# A nanobody against the helix and strands of a DUF4936 protein

A tryptophan on a glutamate-rich helix was the most distinctive residue of the binding site on the target, a DUF4936 domain-containing protein from Betaproteobacteria. The site also took in neighbouring strands and loops. The binder was a nanobody (VHH).

Target sequence: MPCSYYIYYRVDLATAAASEARIRELLTAVLKTTGVRGRLMKKRNEPNLWMEVYENVANEAKFEWELAEAVEHLKVQELLLPGTPRHIECFQPQ

Starting binder: QVQLVESGGGLVQAEGSLRLSCLVSGDISELWFMGWYRQAPGKQREFVARIARLGITEYADSVRGRFTISKDNSKKTLYLQMGSLQPEDTAVYYCRLSLYGTYWGQGTQVTVSS

Predicted structure:
Amino acid sequence: MPCSYYIYYRVDLATAAASEARIRELLTAVLKTTGVRGRLMKKRNEPNLWMEVYENVANEAKFEWELAEAVEHLKVQELLLPGTPRHIECFQPQ
Amino acid sequence: QVQLVESGGGLVQAEGSLRLSCLVSGDISELWFMGWYRQAPGKQREFVARIARLGITEYADSVRGRFTISKDNSKKTLYLQMGSLQPEDTAVYYCRLSLYGTYWGQGTQVTVSS
């Protein structure tokens, strides 16, 4: 059963434009290496809370590997509010 | 907050074995993507081994066949079984958690005497 990944974290709004550009580079890199097209969403009324959504991922092992490589290469953790995590949840259809 | 604490380092003779452990503490439900790195004096930190959430592993060429990475999700612990140790394996060994942010341990010293 394919898994859908919901990845969420808080960013510094003072640098939000630069941070969004880097996340869109991440989405592009992941698409190129895995064929999985991701989306960036921002919580209504809480604009520093962002979510990446990658749906119906058939090859979880390859996806997670390539995502980890891209996250490291693009230094995505530097975009987070200090001391806050990059949460990852994986959901499957019933 | 997530914290990583290494243990199991020490002094060992060449051709000997050691097992390193890395305990993950904090509010985390999965050991998403973890690895071991090492740094010898005067050198850059280098990749040793890593293990993905689903168990796929990768090793540096210099340790392939001698080292084994593994994890125990119930104990939130990452392991590195090091065999056939040589003096060039002498370094501070660091545990790393990736994908769920990036966290490093404080390191544990491994010294291999000839």

Every structure and binding effect described here was computed rather than measured. Residues are numbered sequentially along each chain, not by an antibody scheme. Each trial made one or more swaps in the template, the best design so far, and swaps were carried forward only where stated.

## CDR2 and CDR3 on the helix and strand

Trial 1 combined R50->F, T57->N, E58->D and Y100->A. In the binder's CDR2, R50 and E58 lay against target W65, R50 formed a salt bridge with target E69, and T57 made no lasting contact. In CDR3, Y100 rested on target P85 and H87. The variant was predicted to bind the target worse. It could not be placed reliably. Losing the charge pair or the tyrosine ring may have mattered, but the swaps were not separated.

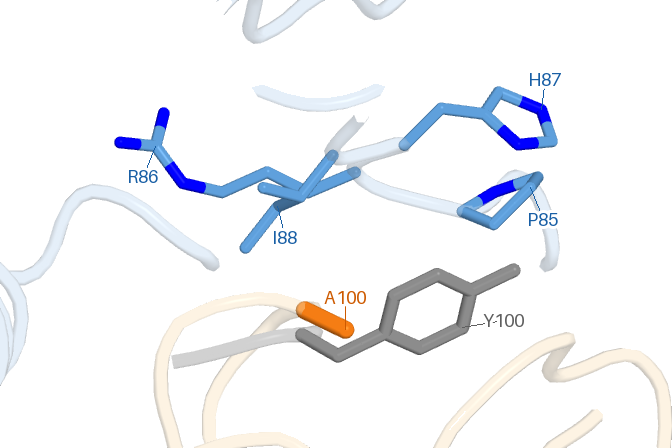
Y100->A beside target P85, R86, H87 and I88, with the old side chain gray, the new one orange and target residues blue. These views use one predicted model apiece and draw its polar contacts as dashes; some don't hold up in repeat predictions, and the text doesn't count them.

Trial 2 made L54->F in CDR2, where the leucine touched target E60. With this swap the design ended up a weaker binder in the prediction. No dependable pose emerged, and a rigid ring may have fitted this part of the helix less well than leucine.

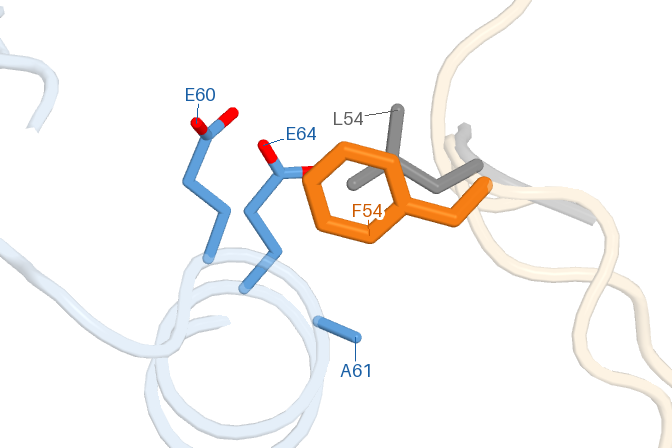
L54->F, laid onto the earlier design's pose, with target E60, A61 and E64.

Trial 3 made T102->S in CDR3, where the threonine grazed target Q77. The computed result was probably no real difference in affinity. Serine settled against Q77, while binder E58 came near the like charge of target E69. These changes were presumably small or offset each other.

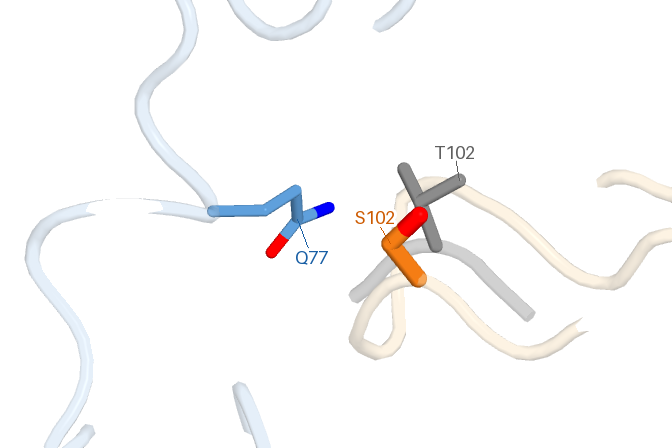
T102->S with target Q77.

## The rim at CDR1

Trial 4 made S29->E at a CDR1 position with no persistent target contact. When introduced into this binder, the swap had essentially no effect on predicted binding. Binder E58 again approached target E69, but the new glutamate stayed clear of the target, which probably explained the tolerance.

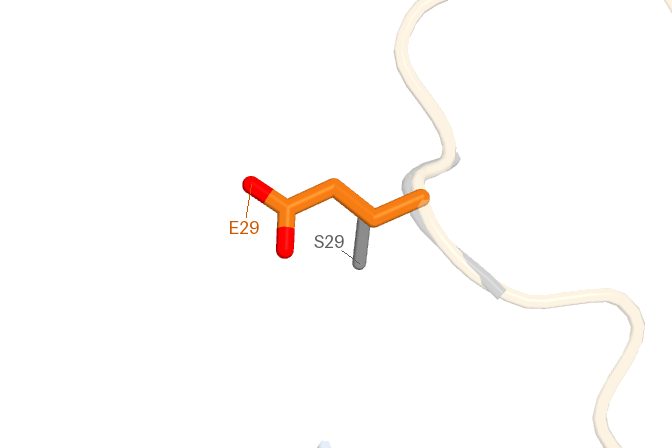
S29->E, with no target residue near enough to be drawn.

## The helix face and its flanks

Trial 5 combined I56->A and E58->K in CDR2 with L99->F in CDR3. I56 had touched target A61, E58 target W65, and L99 target E64, L67, A68 and I88. With these swaps, the modelled binder held the target more firmly, and it became the template.

A56 and K58 both lay against target W65, and F99 against target L67, V71 and I88. Binder Y100 left target P85 and formed a backbone-to-backbone hydrogen bond with target R86. Phenylalanine may have filled the hydrophobic patch better, and lysine may have suited the acidic helix, but no swap could be credited alone.

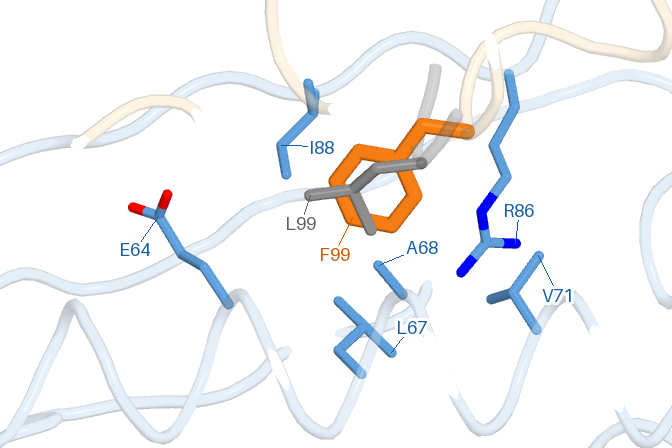
L99->F among target E64, L67, A68, V71, R86 and I88.

Trial 6 combined F33->E, R53->Q, L54->I and F99->Y. F33 in CDR1 covered target A68, and R53 in CDR2 formed salt bridges with target E60 and E64. L54 touched target E60, A61 and E64, and F99 occupied the hydrophobic patch. The binder was now predicted to bind far less readily. Its placement was uncertain. Removing a positive charge and adding a negative one beside an acidic helix was a plausible cause.

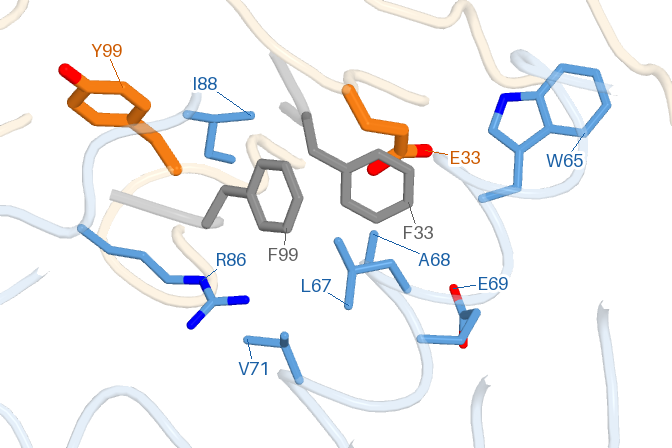
F99->Y and F33->E with target W65, L67, A68, E69, V71 and I88.

Trial 7 made G101->P in CDR3, where the glycine lightly brushed target Q77 and L80. The variant was expected to bind the target worse. Proline made fuller contact with L80, so the contacts did not explain the loss. Its ring may have restricted a backbone that needed glycine's freedom.

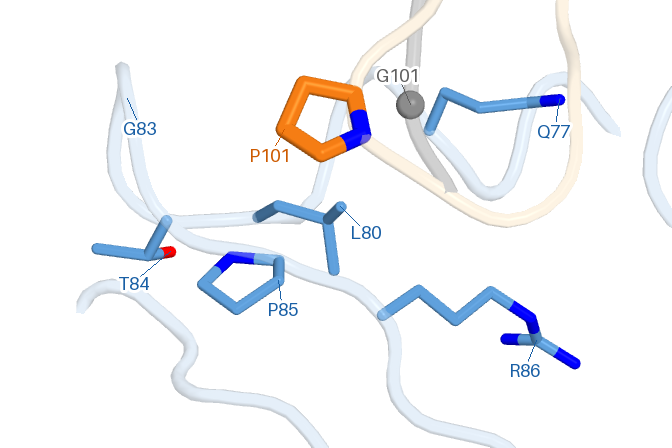
G101->P near target Q77, L80, G83, P85 and R86.

Trial 8 made R50->G, removing the CDR2 side chain paired with target E69. The design ended up a much weaker binder by prediction. No reliable pose was found. Glycine offered neither charge nor reach, suggesting that a long, positive side chain mattered here.

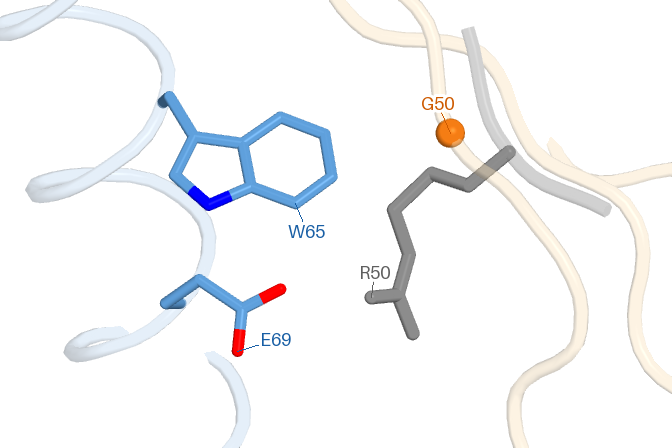
R50->G with target W65 and E69.

Trial 9 made F33->V, replacing the CDR1 ring over target A68. The prediction pointed to a loss in affinity. Valine touched target W65 instead, binder F99 lost target V71, and binder Y100 lost its backbone bond to target R86. The larger ring may therefore have helped to keep CDR3 seated.

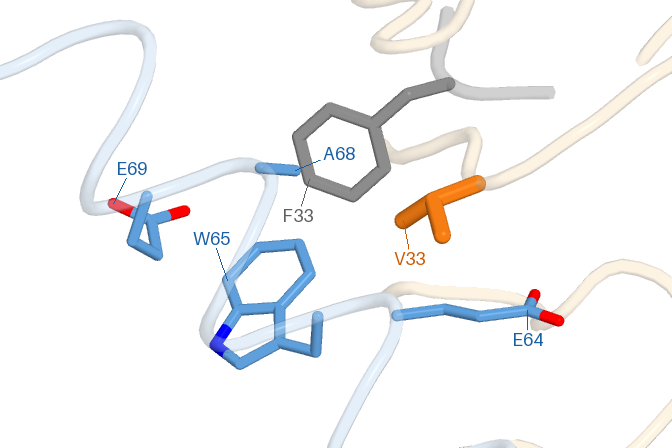
F33->V with target E64, W65, A68 and E69.

Trial 10 combined A56->G, K58->Y and R96->Q. A56 and K58 lay against target W65, and R96 in CDR3 formed a salt bridge with target E72. Introduced together, the swaps severely impaired predicted binding. The complex could not be modelled with confidence. Loss of positive charge facing the acidic helix was one likely contributor, and glycine may also have loosened CDR2.

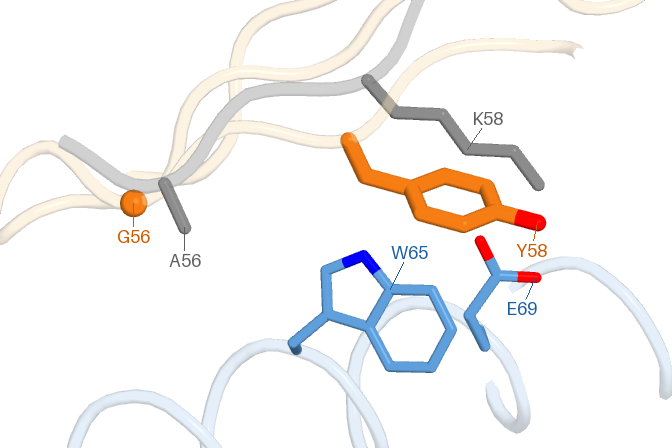
K58->Y and A56->G with target W65 and E69.

Trial 11 made F33->P, again at the ring covering target A68. With proline, the modelled binder held the target less firmly. The pose shifted and P33 met target E64. Binder L54 lost target A61, while binder A56 and K58 came away from target W65. As with valine, a smaller side chain here appeared to unsettle other loops.

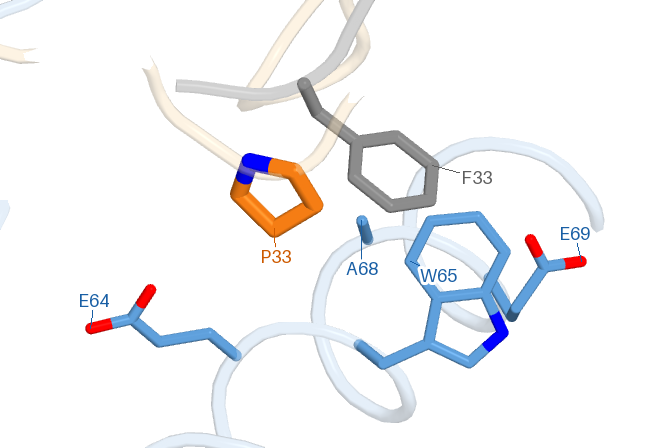
F33->P with target E64, W65, A68 and E69.

Trial 12 combined W32->Y, L54->D and A56->T. W32 in CDR1 spanned target Y5, E64 and I88, L54 sat on target E60, A61 and E64, and A56 met target W65. The binder was now expected to bind much less readily. It had no trustworthy pose. An aspartate beside those glutamates probably brought repulsion, although the other swaps could have contributed.

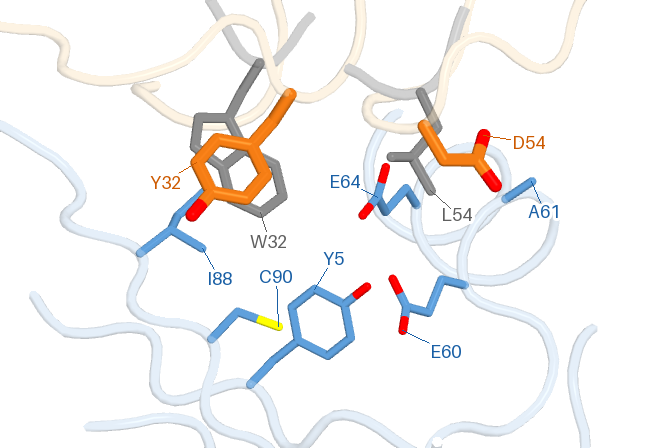
W32->Y and L54->D with target Y5, E60, A61, E64, I88 and C90.

## The helix glutamates and the neighbouring strands

Trial 13 combined R50->K, L54->M, R96->K and Y100->M. R50 and R96 paired with target E69 and E72, respectively. L54 touched target E60, A61 and E64, and the Y100 backbone bonded to target R86. The variant was predicted to bind about equally well.

The lysines kept the salt bridges, M54 kept leucine's partners, and M100 kept the backbone bond, which required no ring. Binder K50 also touched target W65, and binder F99 gained a backbone hydrogen bond to target Q77. Preserved charge and hydrophobic character probably explained the tolerance.

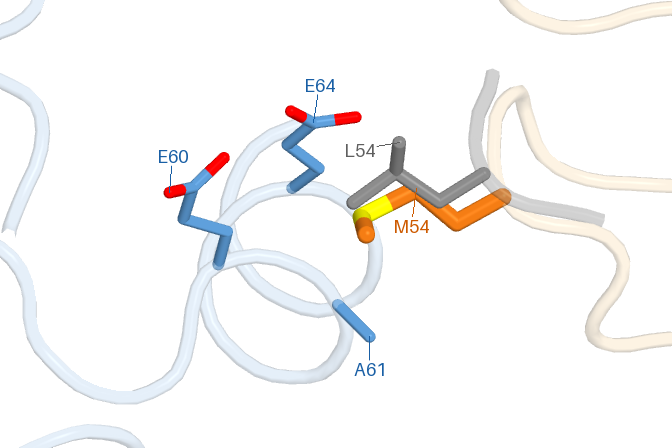
L54->M with target E60, A61 and E64.

Trial 14 combined R50->H, L54->R, F99->Y and T102->D. R50 paired with target E69, L54 lay on target E60, A61 and E64, F99 covered target L67, V71 and I88, and T102 grazed target Q77. The design ended up a weaker binder in the calculation.

H50 scarcely reached E69, which paired with binder K58 instead. R54 formed salt bridges with E60 and E64, but binder R53 lost its own with E60. Y99 kept the patch and added target A68, and D102 rested on Q77. The new charge pairs thus seemed partly to replace old ones, and a hydroxyl in the hydrophobic patch may have carried a cost.

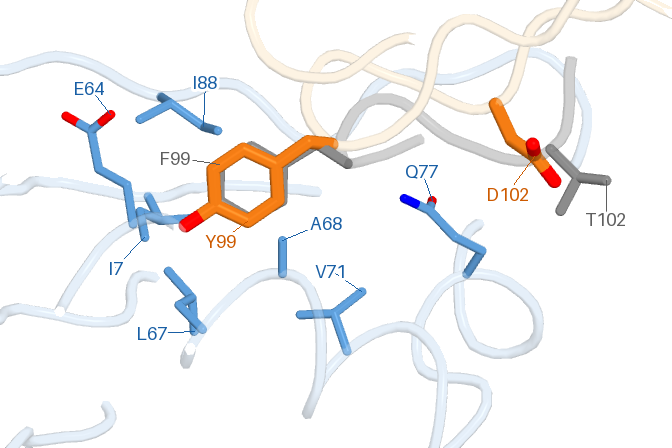
F99->Y and T102->D with target I7, L67, A68, V71, Q77 and I88.

Trial 15 combined E30->D in CDR1, R53->Y in CDR2, and R96->K and Y103->W in CDR3. E30 had no stable contact, R53 paired with target E60 and E64, R96 paired with target E72, and Y103 brushed target P85. The computed result was a gain in affinity, and all four swaps entered the template.

The pose shifted. Y53 lay against target I88 and C90 and made a backbone hydrogen bond to target E64. K96 kept the salt bridge, while D30 and W103 only skimmed target I88 and R86, respectively. Binder W32 moved from target Y5 to L67 and A68, binder A52 moved from target W65 to E64, and binder R50 lost its bridge to target E69. Aromatic packing on the strand may have outweighed the lost charge pairs, though this trial isolated no swap.

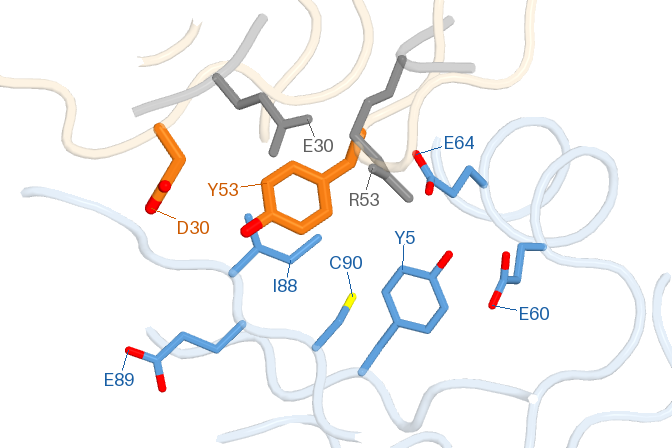
R53->Y and E30->D with target Y5, E60, E64, I88, E89 and C90.

Trial 16 made K96->R, restoring arginine where the lysine paired with target E72. When introduced into this template, the swap greatly impaired predicted binding. The salt bridge survived, and binder W32 lost target A68, which hardly accounted for so large a change. The bulkier arginine may have suited the shifted pose poorly, although earlier templates had accommodated it.

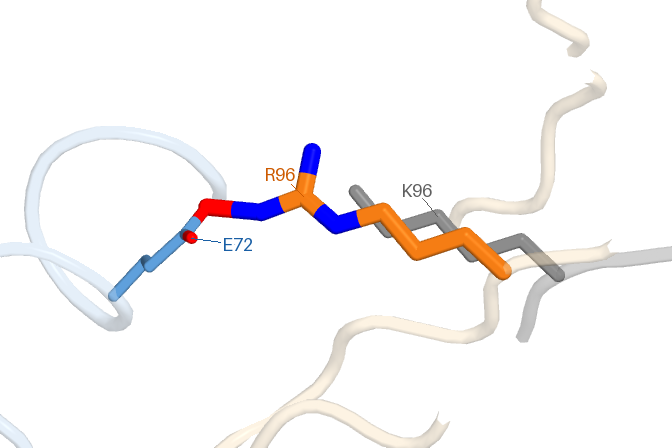
K96->R with target E72.

Trial 17 made Y53->D, where the tyrosine lay on target I88 and C90 and made a backbone bond to target E64. With aspartate, the binder was predicted to hold the target far less firmly. No convincing pose remained. The likely reasons were the loss of ring packing and a negative charge close to E64.

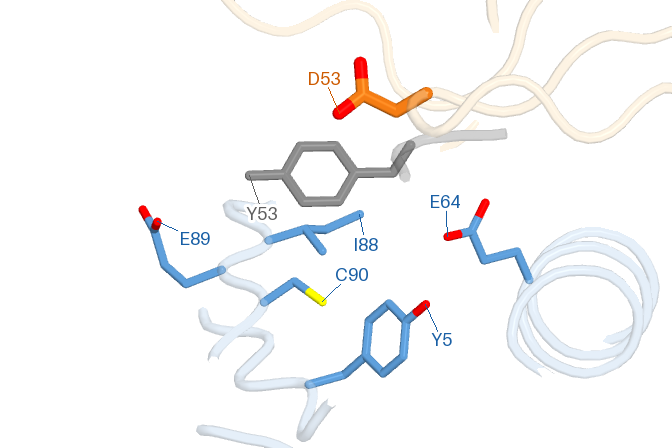
Y53->D with target Y5, E64, I88, E89 and C90.

Trial 18 made R50->K, where the arginine by then rested on target W65. The binder was now predicted to bind more readily, and the variant became the template.

Lysine kept the W65 contact. Binder A52 regained target W65 and binder L54 gained target E64, while binder W32 moved from target L67 and A68 to R86. Binder F99 lost a backbone bond to target R86. The slimmer side chain may have let CDR2 settle better on the helix. The same swap had been part of a neutral set in trial 13, so its benefit possibly depended on context.

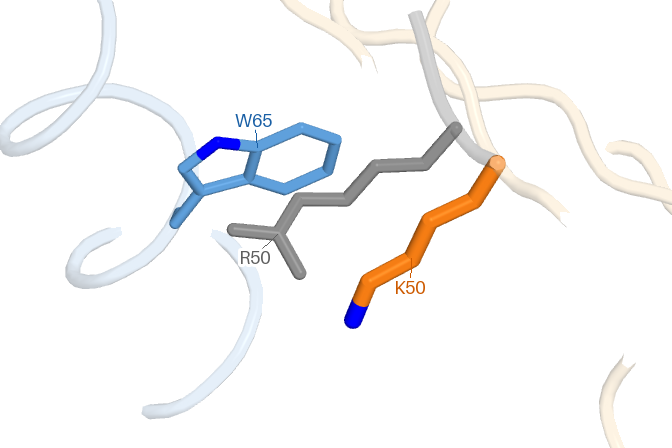
R50->K with target W65.

Trial 19 combined W32->Y, F33->N, Y53->R and A56->T. W32 touched target R86 and I88, F33 target E64 and A68, and A56 target A61 and W65. Y53 lay on target I88, hydrogen-bonded to its backbone, and retained the backbone bond to target E64. The variant was predicted to bind the target far worse.

In a shifted pose, Y32 met target E64 and I88, N33 target A68, and T56 target W65. R53 paired with target E60 and E64, and binder K50 and K96 gained bridges to target E69 and E72. Binder L54 gained target A61 but lost target Y5 and its backbone bond to E64. The added salt bridges apparently did not repay the lost aromatic packing and hydrogen bonds.

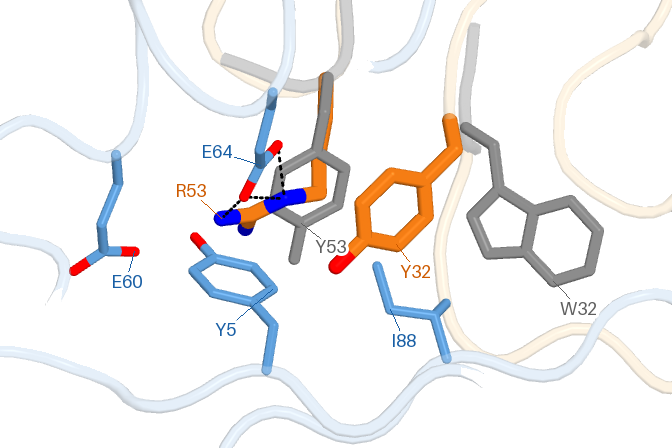
Y53->R and W32->Y, with the old binder laid onto the new pose, beside target Y5, E60, E64 and I88.

## The whole interface

The best design came from trial 18 and was predicted to bind far better than the start, with moderate confidence in its modelled interface. It carried E30->D, R50->K, R53->Y, I56->A, E58->K, R96->K, L99->F and Y103->W.

Final binder: QVQLVESGGGLVQAEGSLRLSCLVSGDISDLWFMGWYRQAPGKQREFVAKIAYLGATKYADSVRGRFTISKDNSKKTLYLQMGSLQPEDTAVYYCKLSFYGTWWGQGTQVTVSS

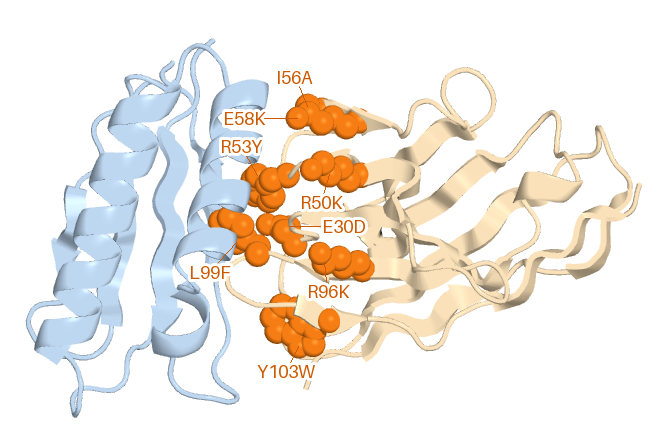
The final complex, with the target pale blue, the binder pale orange and side chains that differ from the start as orange spheres.

The predictions favored a binder that laid aromatic side chains across both helix and strands. W32 covered target R86 and I88, F33 target E64 and A68, Y53 target I88, and F99 target I7 and I88. Binder Y100 reached target I7, Y9, V71 and V76 and hydrogen-bonded to target E52 and R86, although methionine had been tolerated there in an earlier pose.

Along the helix, the predictions favored leucine or perhaps methionine at binder position 54, and lysine at 50 and 96 in the later pose, even though K96 showed no steady contact in the final model. Binder A56 and K58 joined K50 around target W65, but were never tested singly.

They disfavored acidic residues facing the helix, small side chains at binder positions 33 and 50, phenylalanine at 54 and proline at 101. Positive charge appeared to suit this acidic surface, but extra salt bridges were no substitute for close packing.